The target was a DUF2750 domain-containing protein from Cronobacter dublinensis: MNISNQEIDVMFKKNAKERYIYFVKKIADWECVWALGDDSGYITTEDDDGKLSLPLWPAKEYAQKCAINEWKNLAVKEISLDELLDDFLPTLIEDDVDVVAF

The starting antibody Fv, numbered sequentially along each chain, was: VH: EVQLVESGGGVVQPGRSLRLSCAASGFTRSLDLSHWVRQAPGKGPEWVAVIDSSGKRKHSADSVKGRFTISRDNSFNTLYLQMNSLGPEDTAVYYCARQDLLPSLRNPNAQRRFWGQGTLVTVSS VL: QSVLTQPPSVSGAPGQRVTISCTGSSSNSVGSYNIHWYQQLPGRAPKLLIFDNNKRASGVPDRFSGSKSGTSASLAITGLQTEDEAYYYCQSIDISTNGLVFGGGTKVTVL

Backbone model:
Amino acid sequence: MNISNQEIDVMFKKNAKERYIYFVKKIADWECVWALGDDSGYITTEDDDGKLSLPLWPAKEYAQKCAINEWKNLAVKEISLDELLDDFLPTLIEDDVDVVAF
Amino acid sequence: EVQLVESGGGVVQPGRSLRLSCAASGFTRSLDLSHWVRQAPGKGPEWVAVIDSSGKRKHSADSVKGRFTISRDNSFNTLYLQMNSLGPEDTAVYYCARQDLLPSLRNPNAQRRFWGQGTLVTVSS
Amino acid sequence: QSVLTQPPSVSGAPGQRVTISCTGSSSNSVGSYNIHWYQQLPGRAPKLLIFDNNKRASGVPDRFSGSKSGTSASLAITGLQTEDEAYYYCQSIDISTNGLVFGGGTKVTVL
């Protein structure tokens, strides 16, 4: 499904709680999530304590908007909902890596 | 540090079976894609099969589909290739390869693609 | 279906520049996915040389460089040396299966 530029702009202005609710609803509806990365894998972020997070987006257009600065050359990568639930989430929990919506 | 070591190769007659193993050690991340890749004499590499870290999502090349099965045992960090109904066309050096999908804790910018040194399978009558 | 095409051989004298092309089919266009390059010395396993189109793997001299433009990728070797005589393979991924796709390889001969 295509997401309008207006909806994209509105959603990026929402607070973190509202973005997370939207995220959960949309990935349940569309049965996929999106990440940034390349053939070497996925980009992660790191907080001050060294904890890694995997950023995920509910649609390709949202992820593409975040492919800027040091991320400008990264590809948008699709992860099916089945992969997320069966592989990514259990494995990320085991490795103590968070998931961050938006 | 990180190491992939294949074993189980040998000489077999056509129609027989072999099981290859690949022992992995030194990896700090669990999320990966693991592959078998083969290289026949005088030829380039040919992808054989892939499995995800969960062990649930597998794919094989059409040339081996139905005959070869990739599997893994995460308790022993071991990747397997079960090869049935072997023919002369399956003669090759078999490599395991691993693609870590998240950055290393020790060096986030290190390469995350790894290969073993290979094990030779010869199918001859 | 997914095919990466390389010239079967290239040659050059020591000190010269050689290039190796890697061209994809429409279903696995080079412009759609990152390209990696491997060097394979005689009797050895393939060794990662360039990853993510243009990044050198650890220990690879800067006379090796990679680039990607449109539907084609290229590996360049400048200042060609006798130890560069090897087979070189490009590699991409088939995203529908997560399988690896290799080019047919290019033999580099140092004259």

Every structure and binding outcome here came from computation, not measurement.

In round 1, predicted affinity after heavy L105F stayed about level with the starting design. Leu105, in CDR-H3, had rested against target Leu52. In a shifted pose, the phenyl ring reached target Thr44, Thr91, Leu92, Asp95 and Val97, but heavy Leu101 lost its backbone pairing with target Tyr42. The gains and losses may have cancelled, and the edit was not kept.

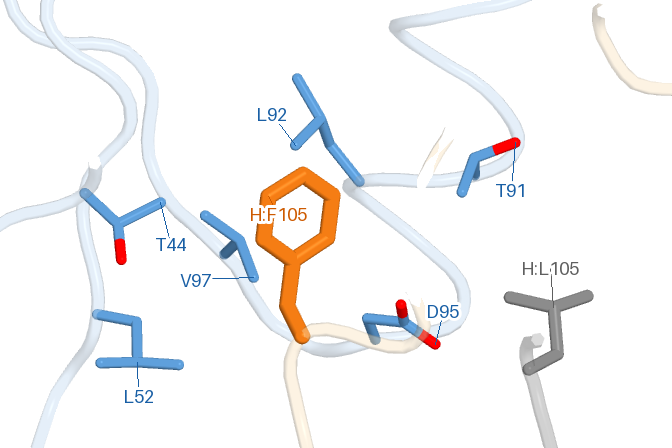
Heavy L105F is shown with target Thr44, Leu52, Leu92 and Asp95, with the old side chain gray, the new one orange and the target residues blue. Here and below, any dashes link polar atoms that lie close in one sampled model; a bond that most other predictions lack is treated as absent in the text.

Round 2 paired heavy L31V with heavy R113Y, which probably impaired binding. In CDR-H1, the shorter valine kept target Phe88 but traded Thr91 for Asp87. In CDR-H3, Arg113 had hydrogen-bonded to the backbone of target Asp39, whereas tyrosine only grazed that loop. Either edit could have been responsible, and both were dropped.

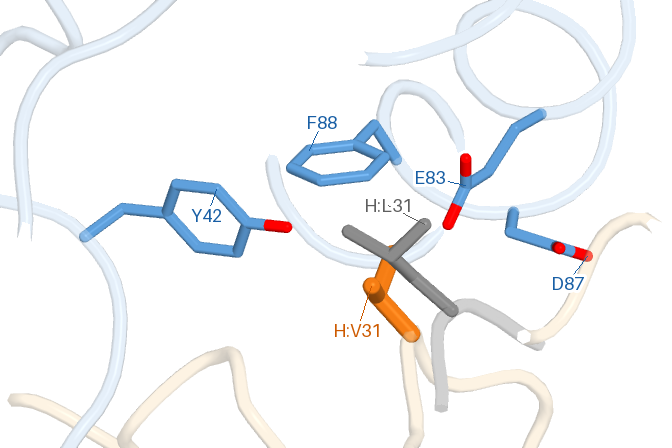
Heavy L31V is shown with target Tyr42, Glu83, Asp87 and Phe88.

Introduced in round 3, heavy K56S gave a lower predicted affinity. This CDR-H2 lysine had only brushed target Asp86, and serine made no lasting contact. The pose nevertheless moved, separating heavy Leu101 from target Tyr42. Losing a positive charge near an acidic helix may have mattered, though the direct contacts explained little. Lysine stayed.

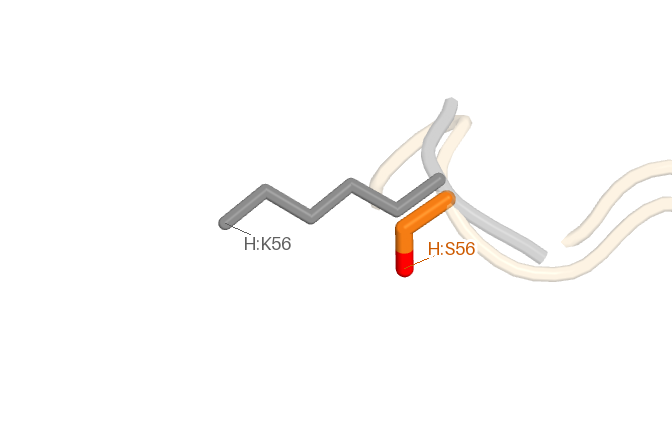
Heavy K56S is shown with no target residue near enough to draw.

My read on heavy S30Y, in round 4, was no real difference in predicted affinity. The CDR-H1 serine had hydrogen-bonded to target Asp95 through both side chain and backbone. Tyrosine kept the backbone bond and replaced the other with packing against target Glu94 and Asp95, apparently an even trade. It was not adopted.

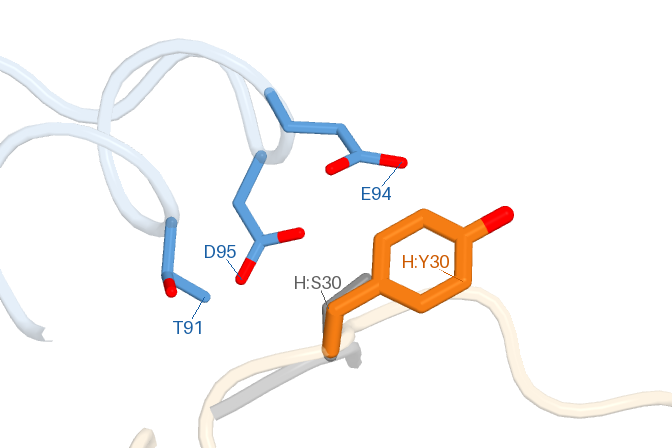
Heavy S30Y is shown with target Thr91, Glu94 and Asp95.

In round 5, the heavy S53R variant underperformed the best design so far in modelled binding. Arginine turned a CDR-H2 hydrogen bond with target Asp87 into a salt bridge and leaned on target Phe88. However, the pose shifted, heavy Leu31 lost Phe88, and heavy Ser54 lost its backbone bond to Asp87. The bulk seemed to cost more than the charge earned, so serine remained.

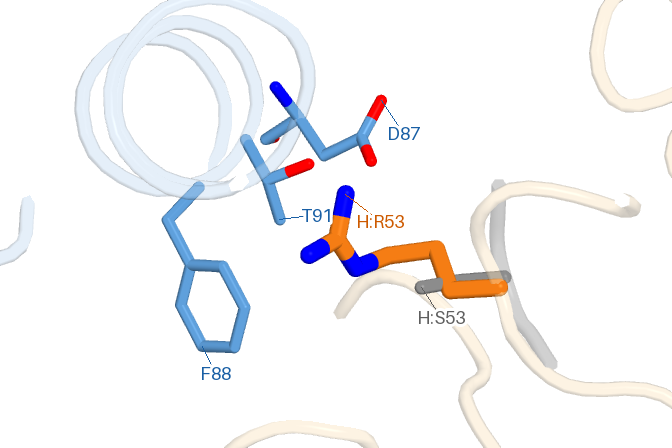
Heavy S53R is shown with target Asp87, Phe88 and Thr91.

With heavy L102G, in round 6, the complex was predicted to form far less readily. This CDR-H3 leucine had made only glancing contact with target Tyr42, Thr44 and Leu92, yet the glycine variant could not be placed reliably on the target. Those light contacts did not explain so large a loss; perhaps glycine left the loop too flexible. The edit was discarded.

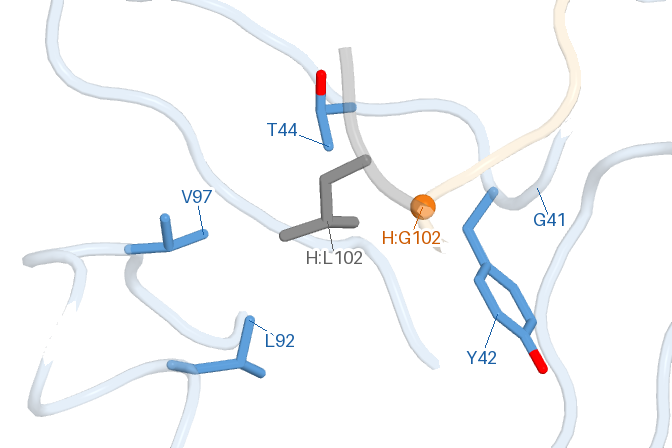
Heavy L102G is overlaid on the earlier pose, with target Tyr42, Thr44, Leu92 and Val97.

In round 7, following heavy T28L and light I93S, predicted affinity increased. Heavy position 28 had no stable target contact before or after. In CDR-L3, Ile93 had lain against target Asp39, and serine added a hydrogen bond, as suits a hydroxyl beside a carboxylate. Heavy Arg106 also picked up target Glu46 and the Asp47 backbone. Neither edit was tested alone, and both went forward in the best design so far.

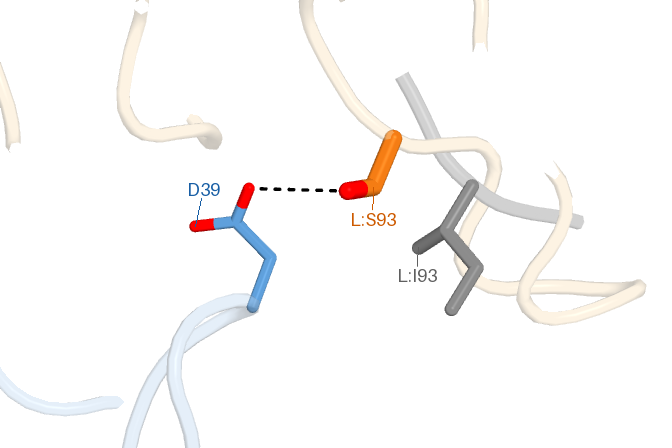
Light I93S is shown with target Asp39.

Round 8 combined heavy S53G and light N34G, which the prediction said impaired binding. Heavy Gly53 gave up the hydrogen bond to target Asp87. In CDR-L1, the Asn34 amide had bonded to target Asp38, Asp39 and Ser40, and glycine retained only a backbone bond to Asp39. Stripping polar groups from two acidic patches plausibly caused the loss, in unknown shares. Neither edit was kept.

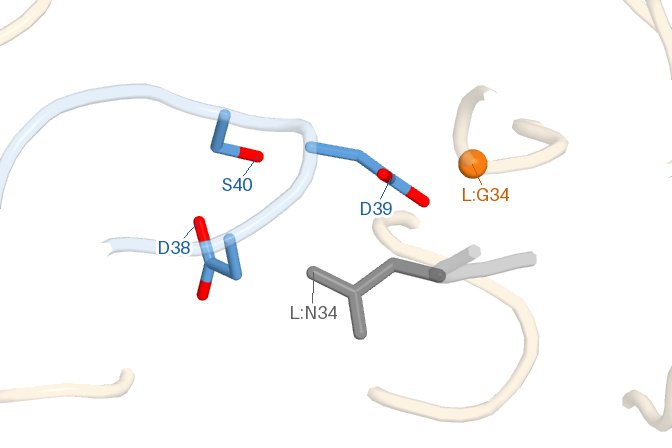
Light N34G is shown with target Asp38, Asp39 and Ser40.

Introduced together in round 9, heavy L31D and heavy D52S compromised the computed affinity. Ser52 removed a negative charge from beside target Asp87, but Asp31 placed a new one near Glu83 and Asp87, where leucine had packed against Phe88 and Thr91. Although Asp31 bonded to target Tyr42, the pose moved and heavy Ser30 lost its bonds to target Asp95. The repulsion may simply have been relocated, and the pair was dropped.

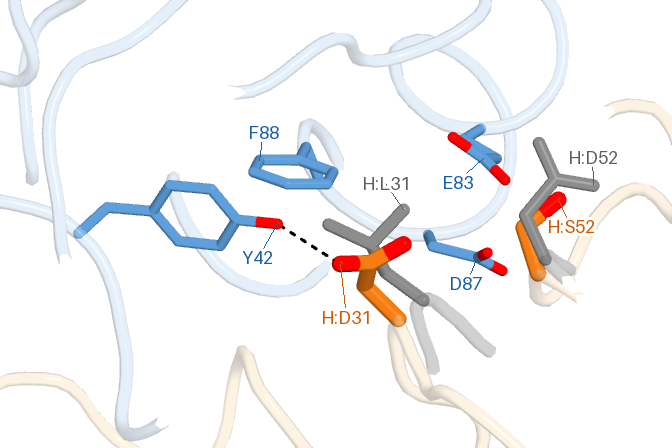
Heavy L31D and heavy D52S are shown with target Tyr42, Glu83, Asp87 and Phe88.

For heavy S30G, in round 10, I read the prediction as no real change. Glycine lost the serine's packing against target Thr91 and its side-chain bonds to Glu94 and Asp95, but held the backbone bond to Asp95. As with tyrosine, this suggested that the side chain mattered little. Serine was retained.

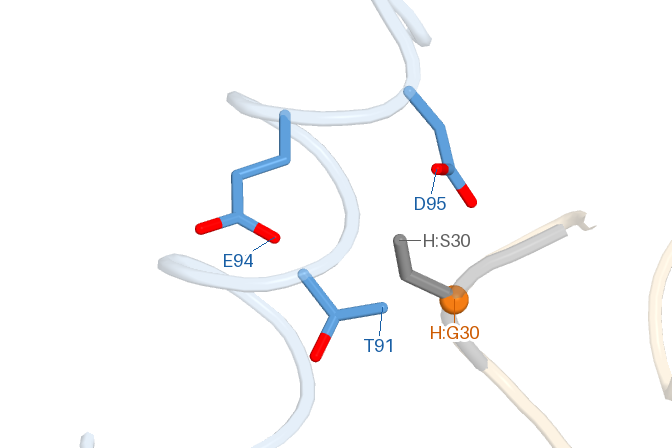
Heavy S30G is shown with target Thr91, Glu94 and Asp95.

In round 11, the heavy D52K variant outperformed the best design so far in predicted binding. This CDR-H2 aspartate had sat close to the like charge of target Asp87. Lysine instead lay along Asp87 and formed a salt bridge with target Glu83. Replacing repulsion with attraction was the likely benefit, and the edit was carried forward.

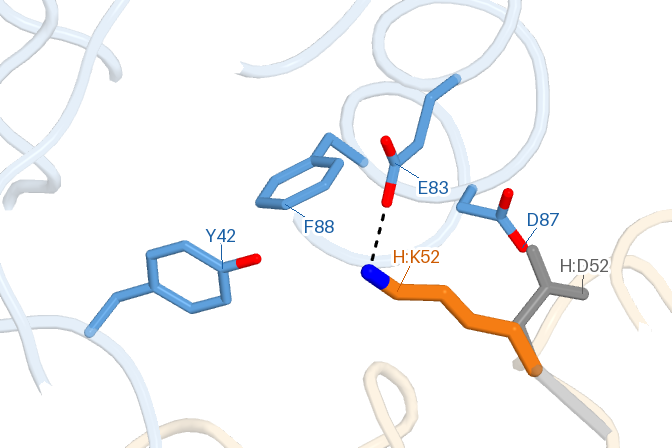
Heavy D52K is shown with target Tyr42, Glu83, Asp87 and Phe88.

With heavy P103R, in round 12, the complex was expected to form more readily. The CDR-H3 proline had simply rested on target Thr44. Arginine formed a salt bridge with target Asp38, ran along Gly41, Tyr42 and Ile43, and paired backbone to backbone with Tyr42 and Thr44. Proline lacks a backbone NH, so replacing it may have let the loop pair with this strand. Heavy Leu105 also gained target Ile43 and Trp71. The edit was kept.

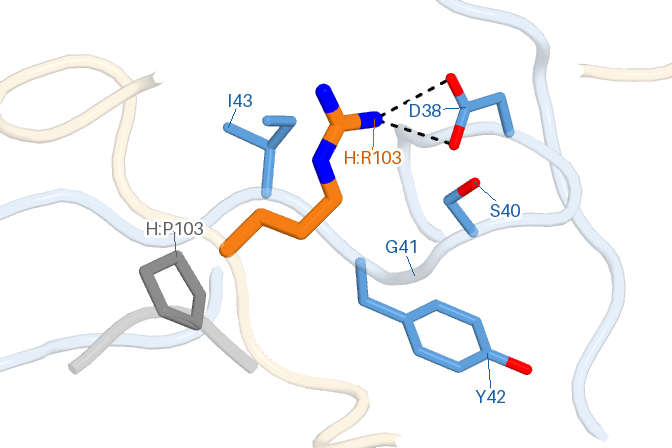
Heavy P103R is shown with target Asp38, Gly41, Tyr42 and Ile43.

In round 13, after heavy R103T and heavy R106Y, modelled affinity was maintained. Thr103 lost the bridge to target Asp38 but preserved the backbone pairing, which hinted that the previous gain owed more to the main chain than to charge. Tyr106 let go of target Glu46, Asp47 and Asp48, with no evident net cost for the pair. Both arginines stayed.

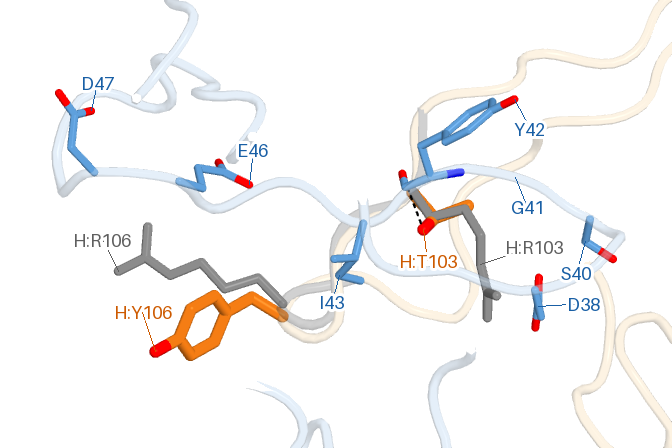
Heavy R103T and heavy R106Y are shown with target Asp38, Tyr42, Glu46 and Asp47.

Round 14 brought heavy L105I and light Y33L, which made essentially no difference to predicted binding. Heavy Ile105 covered target Ile43, Glu70 and Trp71 as leucine had, and light Leu33 took over the tyrosine's contact with target Asp39. The preserved packing fitted the outcome, and neither edit was adopted.

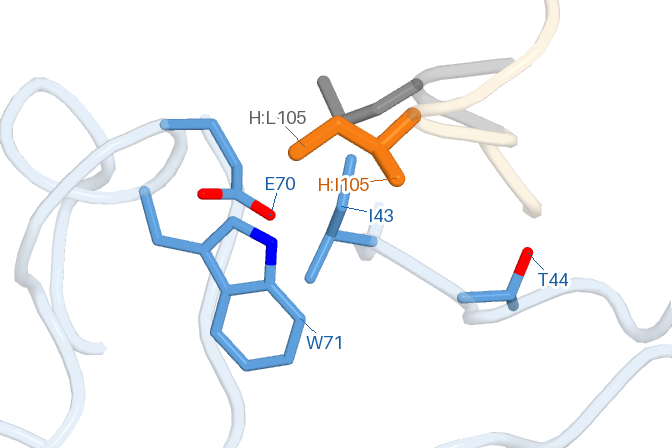
Heavy L105I is shown with target Ile43, Thr44, Glu70 and Trp71.

Introduced in round 15, heavy S53L reduced the predicted affinity. Leucine kept the backbone bond to target Asp87 and reached Thr91, but heavy Leu31 and Ser54 both lost their packing against Asp87. As with arginine, a larger residue here seemed to disturb its neighbours, and serine stayed.

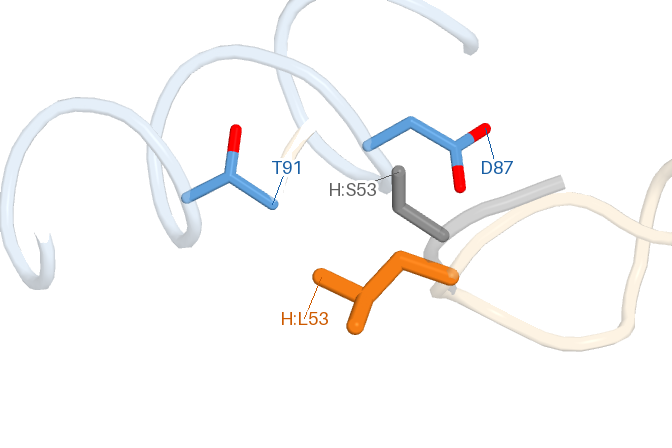
Heavy S53L is shown with target Asp87 and Thr91.

My read on heavy S30T, in round 16, was about the same computed affinity. Threonine preserved the serine's bonds to target Asp95 and its contact with Thr91, while adding one with Glu94. The position again looked tolerant, and the edit was not kept.

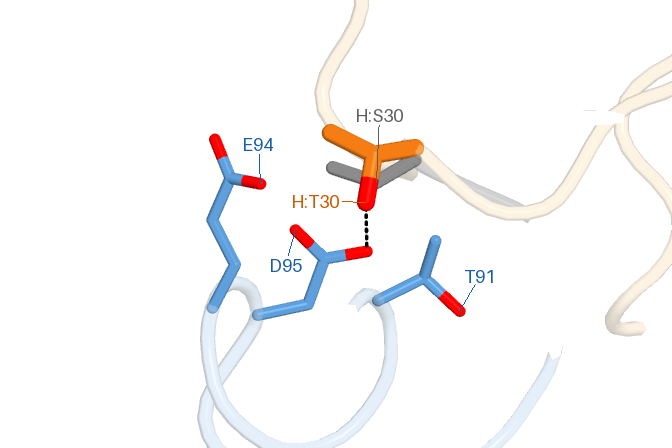
Heavy S30T is shown with target Thr91, Glu94 and Asp95.

The best design overall carried heavy T28L, D52K and P103R with light I93S. It had a confidently modelled interface and was predicted to bind far better than the start. Its sequence was: VH: EVQLVESGGGVVQPGRSLRLSCAASGFLRSLDLSHWVRQAPGKGPEWVAVIKSSGKRKHSADSVKGRFTISRDNSFNTLYLQMNSLGPEDTAVYYCARQDLLRSLRNPNAQRRFWGQGTLVTVSS VL: QSVLTQPPSVSGAPGQRVTISCTGSSSNSVGSYNIHWYQQLPGRAPKLLIFDNNKRASGVPDRFSGSKSGTSASLAITGLQTEDEAYYYCQSSDISTNGLVFGGGTKVTVL

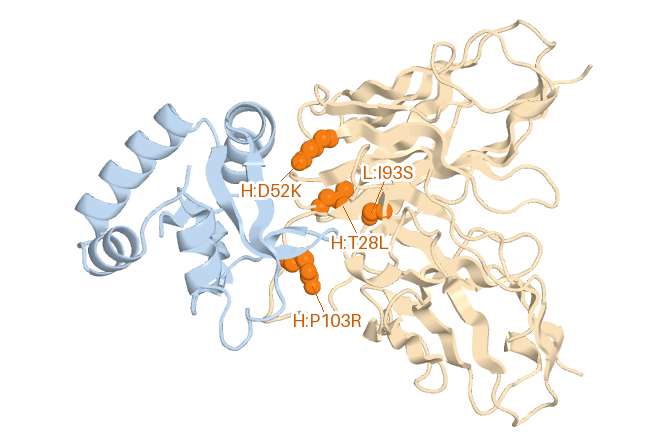
The final complex is shown with the target pale blue, the binder pale orange and the side chains that differ from the start as orange spheres.

Taken together, the predictions favored a binder that met this acidic target with positive charge and hydrogen bonds. Against the helix bearing target Glu83, Asp86 and Asp87, that meant lysines at heavy 52 and 56 alongside Arg57, a small serine at heavy 53, and hydrophobic heavy Leu31 on target Phe88. Along the strand from target Tyr42 to Thr44, they favored backbone pairing by CDR-H3, with leucine at heavy 102 and a residue with a free NH, such as arginine or threonine, at heavy 103. Around target Asp39, the preferred designs had polar light Asn34 and Ser93, though that evidence came from paired edits. Heavy 30 tolerated varied side chains, and heavy 105 accepted other hydrophobic ones. The things to avoid were glycine at heavy 102 above all, proline at heavy 103, bulk at heavy 53, loss of heavy Lys56, and acidic side chains facing the acidic helix.